# Refining a Three-Helix Minibinder Against a Viral Rhodanese-Domain Protein

The target is a rhodanese domain-containing protein from a Pradovirus. The binder is a 66-residue minibinder that meets it mainly with three helices. All the structures and binding outcomes below were computed; none was measured in a laboratory.

Target sequence: MIHDNSAIHDARLSEIAAMLKEQGFKNVGIFKSGSAYYGRENPPDYDIVVRLLNCNLSNWIGLMKDLGWSDCAEDAGCIPIGGDGRTPGYGQVWCSVRKDDVNIIATTEDVWFYREQAATELVRKFASEEGEPLPKEEVIELFRLVRDGKEAG

Starting design: MTEEEKLLYEALEELYKKFPELREEGYASYIAAGIAIFLARRKGLDEEEIREEFEEVVEEFLEENR

Computed backbone of the complex, before any changes:
């Protein structure tokens, strides 16, 4: 069964978009992702992916901590860049902050943002074809293959 | 065309219509290969079967995106 979580997920996205505007961010990319978007029943949180221009991630984390968000390096993991081994020369490309039931995944890299969005849409498409959410292991594999470029070896 | 080949082709078309920036970054071949590998593994195919099952669709798409 694919569950439609869009009412709550869209509300969270709108709140985040409004907060970003209040903080002075312009030309922000933003989309829904995560298990709530993939059709999970009772998702534990609502993932929002954002692309930030003219910002570095350390300053972003500092701003978000001042606004009451938690750096999720311990829980959700800022996946260390180059952890996939296939993206040579890249430093930290994304990070995660959490507050309540929202997880914001932020990046300053356009290519990563579009590949994350592509992988997200593929997971959702394949879950729809199956008629139920994909197993977590398959979601992880798809992101490794499409977002992280694991085939390049 | 099998259901998986149709799904592969549709997924690639949707991605490149929505995200033309990925084409400009030169990653088209590896995205196509990644999707094909993923779909083939769900069918239980081994390496040779992956190549045989998806070869025509992947090669055609990659020629258009070189």
């Amino acid at each position: 069964m694919i569950h439609d979580n869009s009412a709550i997920h869209d509300a969270r996205l709108s709140e985040i978009a409004a907060m970003l505007k209040e903080q002075g961010f312009k030309n922000v990319g933003i989309f829904k992702s995560g298990s709530a978007y993939y059709g999970r029943e009772n998702p534990p949180d609502y993932d929002i992916v954002v692309r930030l221009l003219n910002c570095n991630l350390s300053n972003w984390i500092g701003l978000m901590k001042d606004l009451g968000w938690s750096d999720c390096a311990e829980d959700a993991g800022c996946i260390p860049i180059g952890g996939d081994g296939r993206t040579p020369g890249y430093g930290q490309v994304w990070c995660s902050v959490r507050k309540d039931d929202v997880n914001i995944i932020a990046t300053t890299e356009d290519v990563w943002f579009y590949r994350e969005q592509a992988a997200t849409e593929l997971v959702r498409k394949f879950a729809s074809e199956e008629g139920e959410p994909l197993p977590k292991e398959e979601v992880i594999e798809l992101f490794r293959l499409v977002r992280d470029g694991k085939e390049a070896g | 065309m099998t259901e998986e080949e149709k799904l592969l082709y549709e997924a690639l078309e949707e991605l490149y219509k929505k995200f033309p920036e990925l084409r400009e970054e030169g990653y088209a071949s590896y995205i196509a290969a990644g999707i094909a590998i993923f779909l083939a593994r769900r069918k239980g195919l081994d390496e040779e079967e992956i190549r045989e099952e998806f070869e025509e669709v992947v090669e055609e798409f990659l020629e258009e995106n070189r």

The modelled site is largely helical. On the target, Tyr114, Ala118, Leu122 and Phe126 offer a mostly nonpolar strip, Glu130, Glu138 and Glu141 form an acidic patch, and the stretch from Leu145 to Lys150 ends in a loop at Gly149.

The starting binder laid helix 1 along the strip, with Leu15 on the target's Ala118 and Leu122. Its helix 2 met the target's Tyr114 through Glu21 and Leu22. Helix 3 did the most: Tyr30 reached Gly149, Phe38 sat among Phe126, Glu138, Glu141 and Leu142, and Arg41 and Arg42 formed salt bridges with the acidic patch.

Each step below tested mutations on the parent, meaning the best design so far. A change was carried forward only if it improved on that parent.

## 1. The loop and the start of helix 3

The first step combined phenylalanine 19 to isoleucine, tyrosine 30 to histidine, isoleucine 31 to valine and alanine 32 to glycine. Together they gave a large predicted gain, and the design became the new parent.

In the loop, Phe19 had rested on the target's Gln117 and Glu121; Ile19 shifted toward Tyr114 and Ala118 while keeping Gln117. On helix 3, Tyr30 had made one hydrogen bond to the backbone of target Gly149. His30 bonded to the backbones of both Val146 and Gly149. Val31 now packed against Ala118 and Val146, whereas residue 32 touched nothing steadily before or after. A smaller, polar ring at position 30 probably suits the exposed backbone here, but the four mutations cannot be separated.

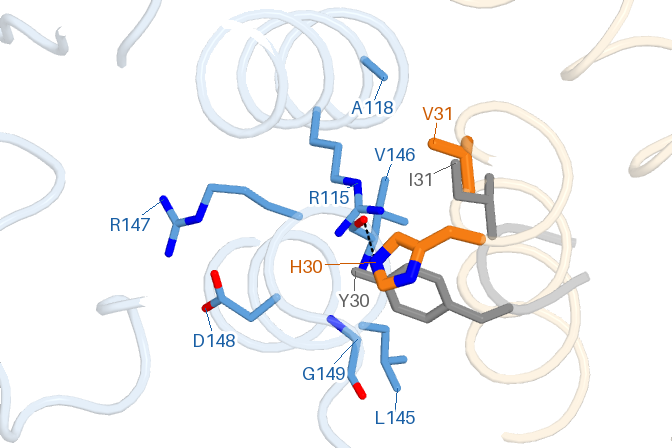
Close-up of tyrosine 30 to histidine and isoleucine 31 to valine, with the old side chains in gray, the new ones in orange and target residues including Arg115, Val146 and Gly149 in blue. Dashes in these pictures mark polar contacts in a single prediction; the text counts only contacts that most of the models share.

## 2. Two residues around Tyr114

Glutamate 21 to alanine was paired with tyrosine 27 to leucine. The pair was predicted to strengthen binding by a plain margin, and both mutations were carried forward.

Position 21, on helix 2, stayed against the target's Tyr114 even as alanine. Tyr27, on helix 3, had packed on Val111 and Tyr114; Leu27 made only light contact there. Meanwhile the binder's Glu25 gained packing on Tyr114. Perhaps less bulk around this target tyrosine let its neighbors settle, though the contacts do not show which mutation mattered.

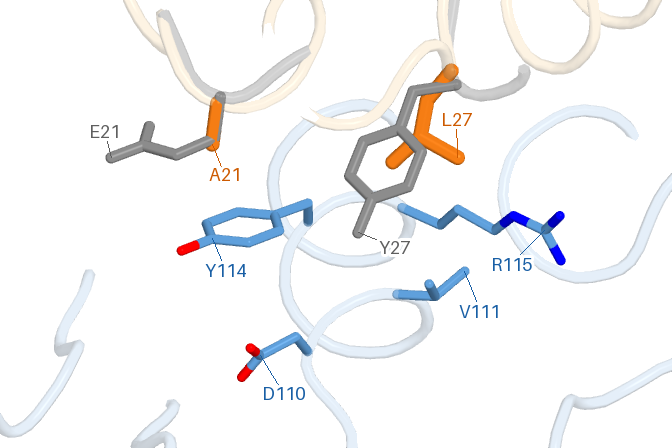
Close-up of tyrosine 27 to leucine and glutamate 21 to alanine, with target residues Asp110, Val111, Tyr114 and Arg115.

## 3. A polar loop residue and a different base

Here isoleucine 19 became glutamine and arginine 42 became lysine. The result was a large predicted loss, so the parent stayed.

Ile19 had packed on the target's Gln117 and Ala118. Gln19 gained a hydrogen bond to Gln117 and touched Tyr114, but left Ala118. At the far end of helix 3, Arg42 had bridged both Glu130 and Glu138, while Lys42 held only Glu138. One likely cost is the swap of a greasy side chain for a polar one beside Ala118; the lost salt bridge may have added to it.

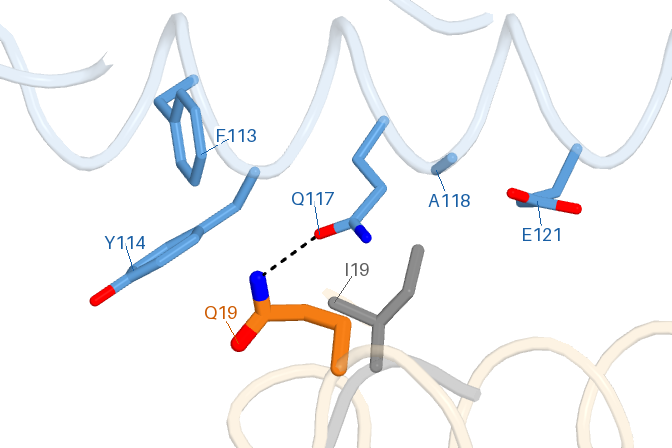
Close-up of isoleucine 19 to glutamine, with target residues Tyr114, Gln117, Ala118 and Glu121.

## 4. A larger side chain on helix 2

Leucine 22 to phenylalanine came with leucine 45 to isoleucine. Binding was predicted to improve plainly, and this design replaced the parent.

Leu22 had touched the target's Tyr114 and Ala118; Phe22 kept only Ala118. Residue 45 had no steady target contact in either form. Elsewhere, His30 added a hydrogen bond to the backbone of Arg147 and packed on Asp148. The gain may owe something to that improved hold by His30, since the direct contacts of residue 22 actually shrank.

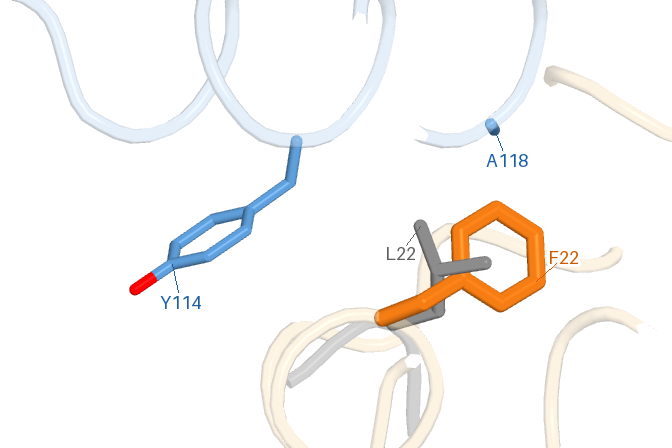
Close-up of leucine 22 to phenylalanine, with target residues Tyr114 and Ala118.

## 5. Bulk and lost charge on helix 3

Glycine 34 to valine was tested with arginine 41 to tyrosine. A large loss was predicted, and neither mutation was kept.

Gly34 had only grazed the target's Leu145 and Gly149, and Val34 packed on Leu145 and Val146. That local gain did not rescue the design. Arg41 had held a salt bridge with Glu141, whereas Tyr41 made no steady contact. Losing a positive charge opposite an acid is a plausible cause, although added bulk at 34 could also have hurt.

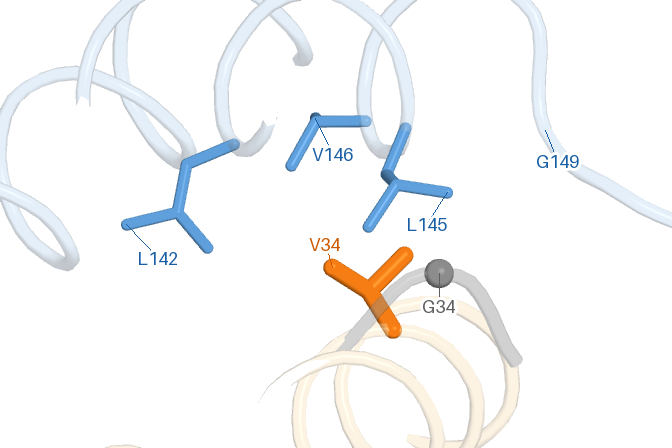
Close-up of glycine 34 to valine, with target residues Leu142, Leu145, Val146 and Gly149.

## 6. Charge changes on three helices

This step joined glutamate 10 to methionine, alanine 11 to serine, phenylalanine 22 to lysine and arginine 42 to glutamate. Predicted binding fell by a large margin, and the parent remained.

In the parent, residues 10 and 11 made only light contact, Phe22 covered the target's Ala118, and Arg42 bridged Glu130 and Glu138. The model could not place the variant reliably, so its new contacts cannot be read. Glu42 would put a negative charge near two target acids, a likely source of repulsion.

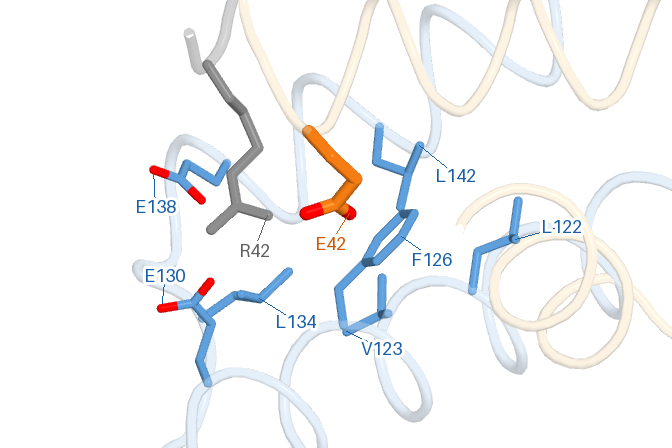
Close-up of arginine 42 to glutamate, laid onto the parent's pose, with target residues Phe126, Glu130 and Glu138.

## 7. Two phenylalanines replaced

Phenylalanine 22 to isoleucine and phenylalanine 38 to asparagine were made together. They produced a large predicted loss, leaving the parent in place.

Ile22 merely grazed the target's Ala118, which Phe22 had covered. Phe38 had packed on Phe126, Glu138, Leu142 and Leu145; Asn38 kept just Phe126 and Leu142. A small polar side chain is probably a poor replacement in that largely nonpolar pocket, though position 22 may share the blame.

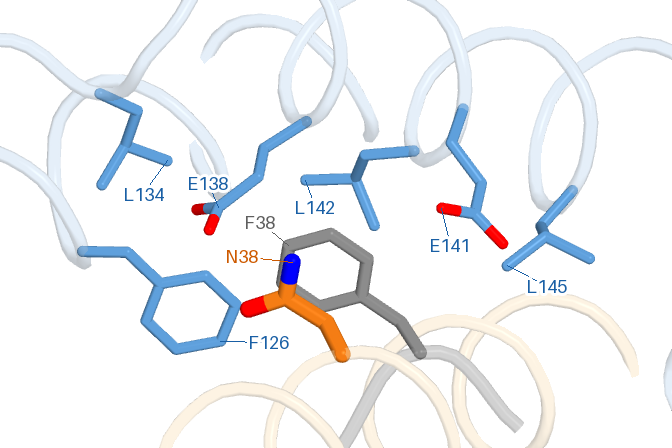
Close-up of phenylalanine 38 to asparagine, with target residues Phe126, Glu138, Leu142 and Leu145.

## 8. More grease on helix 1, more polarity on helix 3

Alanine 11 to leucine, glutamate 14 to aspartate, leucine 27 to glutamine and alanine 33 to serine were combined. This time the predicted loss was plain rather than large, and the parent was retained.

Leu11 packed on the target's Leu122, Lys125 and Phe126, where Ala11 had made light contact. Asp14 still packed on Lys125, and Gln27 gained a hydrogen bond to Arg115. Against this, Ser33 lost Ala33's packing on Gly149 and Lys150, and His30 lost its bonds to the backbones of Arg147 and Gly149. The weakened hold around Gly149 may have outweighed the gains on helix 1.

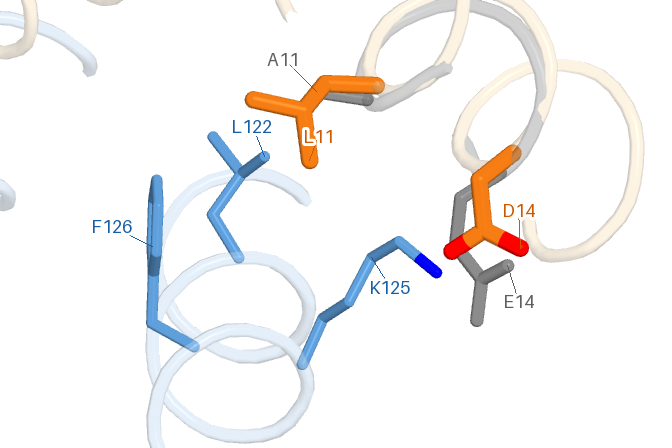
Close-up of alanine 11 to leucine and glutamate 14 to aspartate, with target residues Leu122, Lys125 and Phe126.

## 9. Nonpolar swaps

Leucine 15 to phenylalanine accompanied isoleucine 37 to leucine. The pair was predicted to weaken binding greatly, and was dropped.

Phe15 still packed on the target's Ala118 and Leu122, and Leu37 still packed on Leu145 and Ala152. Only Ile19's packing on Glu121 disappeared, while Ser29 gained a hydrogen bond to Lys150. These contacts do not account for so large a drop.

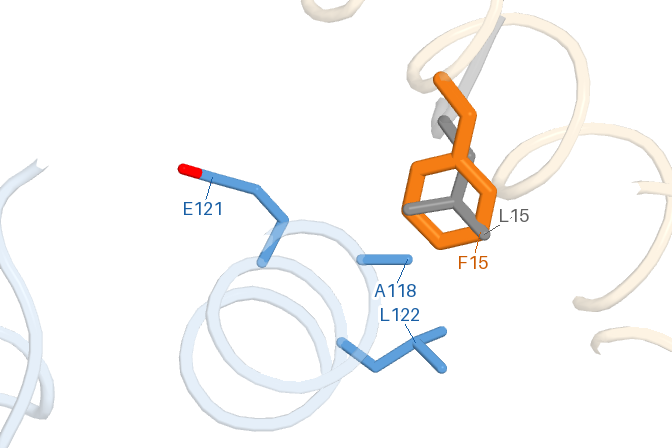
Close-up of leucine 15 to phenylalanine, with target residues Ala118, Glu121 and Leu122.

## 10. A charge beside Val146

Valine 31 to lysine was tried with alanine 33 to glycine. The outcome was a large predicted loss, with no change to the parent.

Val31 had packed on the target's Val146, and Ala33 on Gly149 and Lys150. No trustworthy pose emerged for the variant. A charged lysine is likely a poor match for nonpolar Val146, while glycine offers no side chain to replace alanine's contacts.

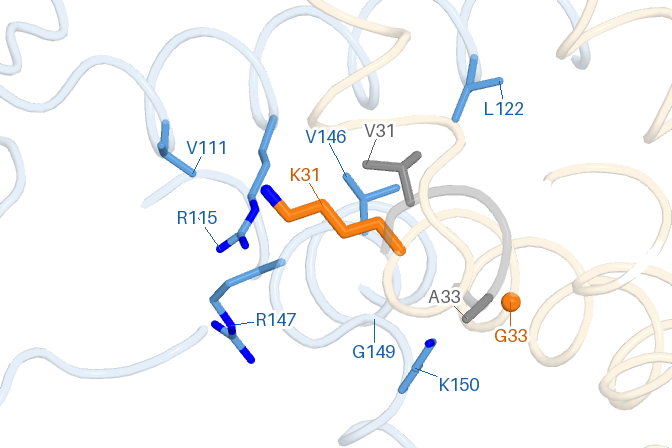
Close-up of valine 31 to lysine and alanine 33 to glycine, laid onto the parent's pose, with target residues Val146, Gly149 and Lys150.

## 11. The original aromatic pair

Isoleucine 19 to phenylalanine and histidine 30 to tyrosine restored two starting residues. Binding was predicted to weaken by a large margin, so the parent kept both of its own.

Phe19 lost contact with the target's Ala118. Tyr30 packed on Arg115 and Gly149 but formed none of the hydrogen bonds that His30 had made to Arg115 and to the backbones of Val146, Arg147 and Gly149. The loss of that polar network is the likeliest reason, with residue 19 a possible contributor.

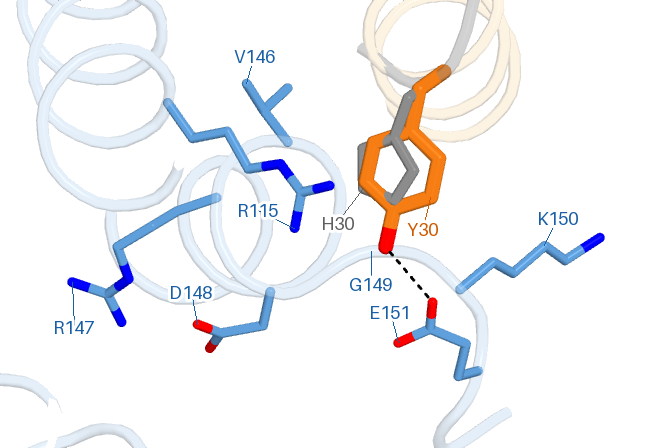
Close-up of histidine 30 to tyrosine, with target residues Arg115, Val146, Arg147 and Gly149.

## 12. An acid in place of His30

Lysine 18 to alanine, phenylalanine 22 to tryptophan, histidine 30 to aspartate and leucine 39 to valine were introduced at once. A large loss was predicted, and all four were rejected.

Asp30 gained a salt bridge with the target's Arg115 but gave up His30's bonds to the backbone. Ala18 lost Lys18's salt bridge with Glu121, Trp22 moved from Ala118 to Tyr114, and Val39 lost Phe126. With so many contacts gone, the new salt bridge probably could not compensate.

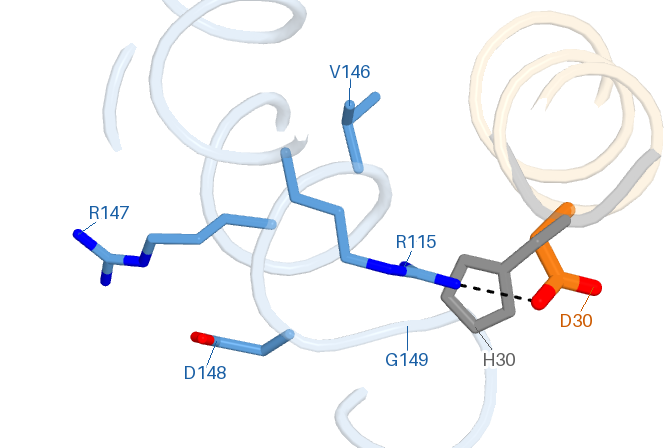
Close-up of histidine 30 to aspartate, with target residues Arg115, Val146, Arg147 and Gly149.

## 13. An acid in place of Phe38

Isoleucine 19 to phenylalanine was joined by phenylalanine 38 to glutamate. Predicted binding dropped sharply, and the parent stood.

The variant had no reliable pose. In the parent, Phe38 lay against nonpolar target residues and beside Glu138. A glutamate there would probably exchange favorable packing for repulsion between like charges, though Phe19 may also have contributed.

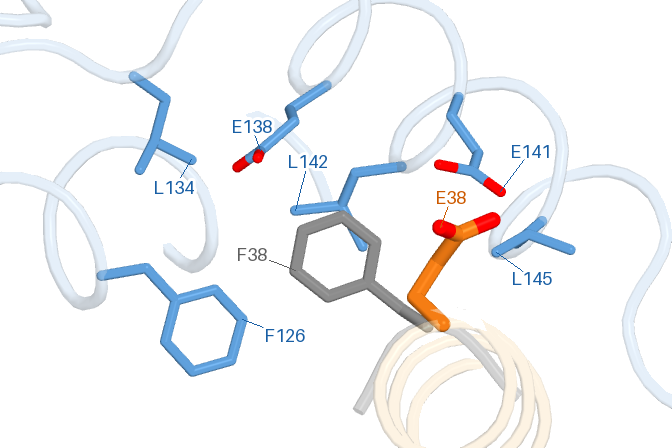
Close-up of phenylalanine 38 to glutamate, laid onto the parent's pose, with target residues Phe126, Glu138, Leu142 and Leu145.

## 14. Fewer acids on helices 1 and 2

Glutamate 10 to valine, glutamate 14 to isoleucine, glutamate 25 to tyrosine and valine 31 to alanine were tested together. Predicted binding was essentially unchanged, so the parent was not replaced.

Tyr25 relieved a like-charge approach to the target's Asp110, forming a hydrogen bond with it and keeping Tyr114. Ile14 still packed on Lys125, and residue 10 made light contact either way. Ala31, however, only grazed Val146, and Ile19 lost Glu121. Gains and losses may have roughly canceled.

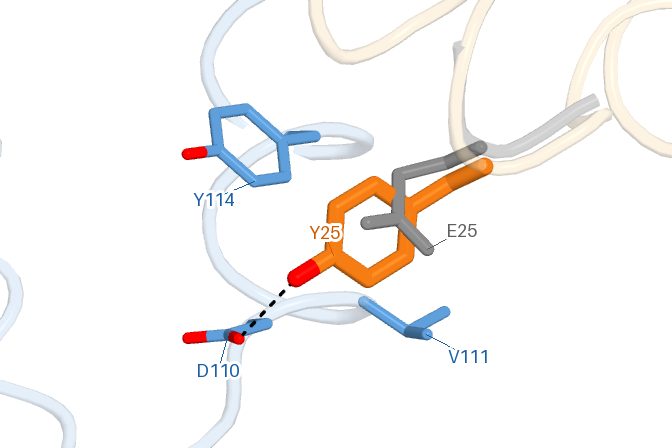
Close-up of glutamate 25 to tyrosine, with target residues Asp110, Val111 and Tyr114.

## 15. A nonaromatic residue at 38

Alanine 21 to valine was paired with phenylalanine 38 to methionine. This was another large predicted loss, and the parent was unchanged.

Val21 still packed on the target's Tyr114. Met38 kept Phe126 and Leu142 but lost Glu138 and Leu145, and Phe22 lost Ala118. Methionine is nonpolar, so greasiness alone may not be enough at position 38; the aromatic ring seems to matter.

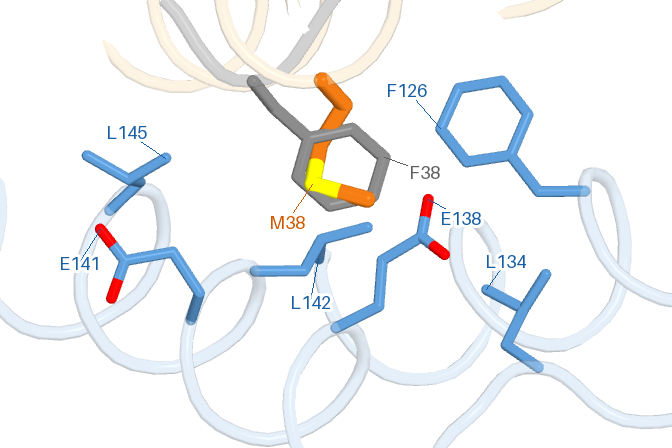
Close-up of phenylalanine 38 to methionine, with target residues Phe126, Glu138, Leu142 and Leu145.

## 16. Four contact residues together

Leucine 15 to methionine, isoleucine 19 to phenylalanine, leucine 27 to alanine and histidine 30 to tyrosine formed the next set. It was predicted to weaken binding greatly, and none was adopted.

The variant's pose was too uncertain to interpret. In the parent, Leu15 and Ile19 both packed on the target's Ala118, Leu27 lightly touched Val111 and Tyr114, and His30 held the backbone near Gly149. Losing those hydrogen bonds is again a reasonable suspect, but not an isolated one.

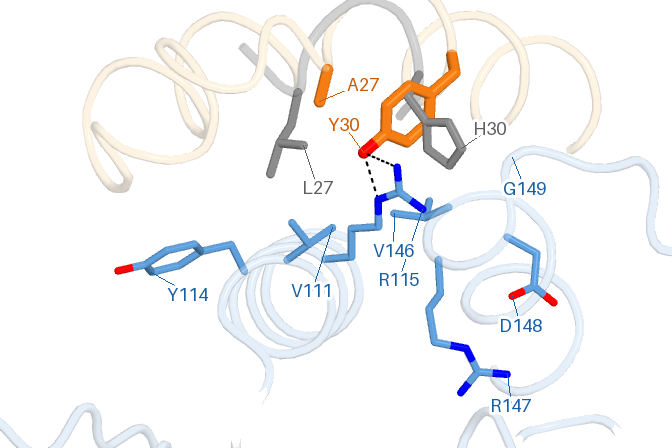
Close-up of histidine 30 to tyrosine and leucine 27 to alanine, with target residues Tyr114, Arg115, Val146 and Gly149.

## 17. The far end of helix 3

Glutamate 10 to glutamine, phenylalanine 38 to valine, leucine 39 to serine and arginine 42 to proline were combined. The predicted loss was large, and the parent survived.

Again the model gave no dependable pose. The parent's Phe38 and Leu39 both packed on the target's Phe126, and Arg42 bridged Glu130 and Glu138. Proline cannot supply arginine's charge and tends to disrupt helices, which probably hurt alongside the smaller residues at 38 and 39.

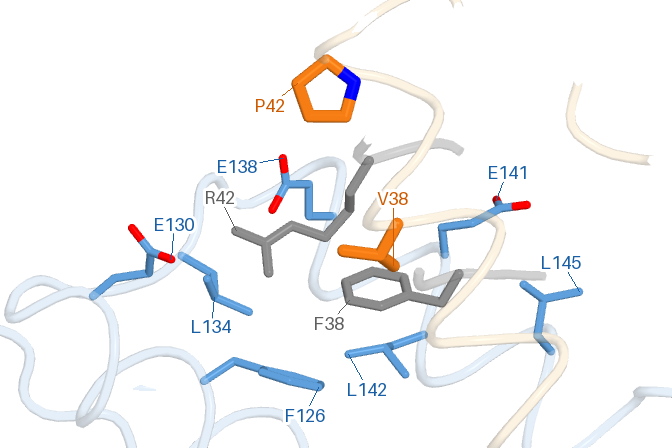
Close-up of phenylalanine 38 to valine and arginine 42 to proline, with target residues Phe126, Glu130, Glu138 and Leu142.

## The final design

The best design was the one reached in step 4. It is predicted to bind far better than the start, with a confidently modelled interface.

Final design: MTEEEKLLYEALEELYKKIPAFREEGLASHVGAGIAIFLARRKGIDEEEIREEFEEVVEEFLEENR

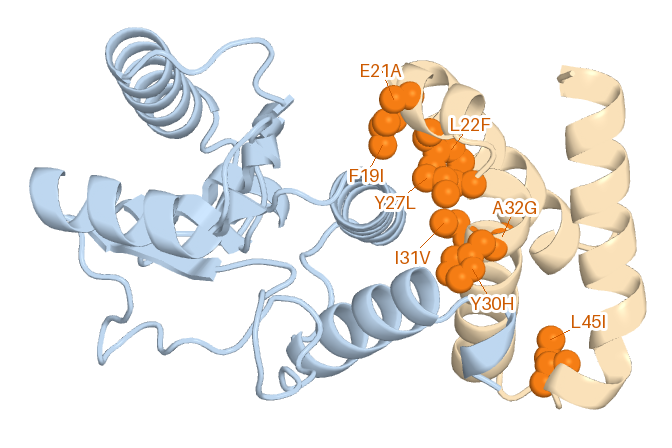
The whole final complex, with the target in pale blue, the binder in pale orange and the side chains that differ from the start as orange spheres.

## What this target wants from a binder

The predictions favor a nonpolar core flanked by well-placed polar and charged groups. Phe38 is central, sitting among the target's Phe126, Glu138, Leu142 and Leu145. Asparagine, glutamate, methionine and valine all appeared there in losing combinations, so a large aromatic side chain looks preferable, though no test isolated it.

Near the target's Ala118, the predictions favor leucine at 15, isoleucine at 19 and phenylalanine at 22. Polar glutamine at 19 and charged lysine at 22 both accompanied large losses, but so did some nonpolar replacements, which suggests that shape matters as well as greasiness.

At position 30, histidine is favored for its hydrogen bonds to the backbone from Val146 to Gly149. Neither tyrosine nor aspartate reproduced that network. Nearby, a small nonpolar residue suits position 31, where alanine appeared in a neutral set and lysine in a losing one, and alanine is the safest choice at 33.

Opposite the target's Glu130, Glu138 and Glu141, the predictions favor arginine at 41 and 42. Even lysine at 42 kept only one of two salt bridges, and acids should be avoided there. Lys18 plays a similar part against Glu121. Around Tyr114, small alanine at 21 and leucine at 27 came with a gain, while position 25 seems to tolerate either glutamate or tyrosine.

The broader lesson is that a new contact does not guarantee a better binder: several losing designs gained one while giving up others. Because most mutations were tested in groups, these preferences are best treated as hypotheses for single-mutation tests.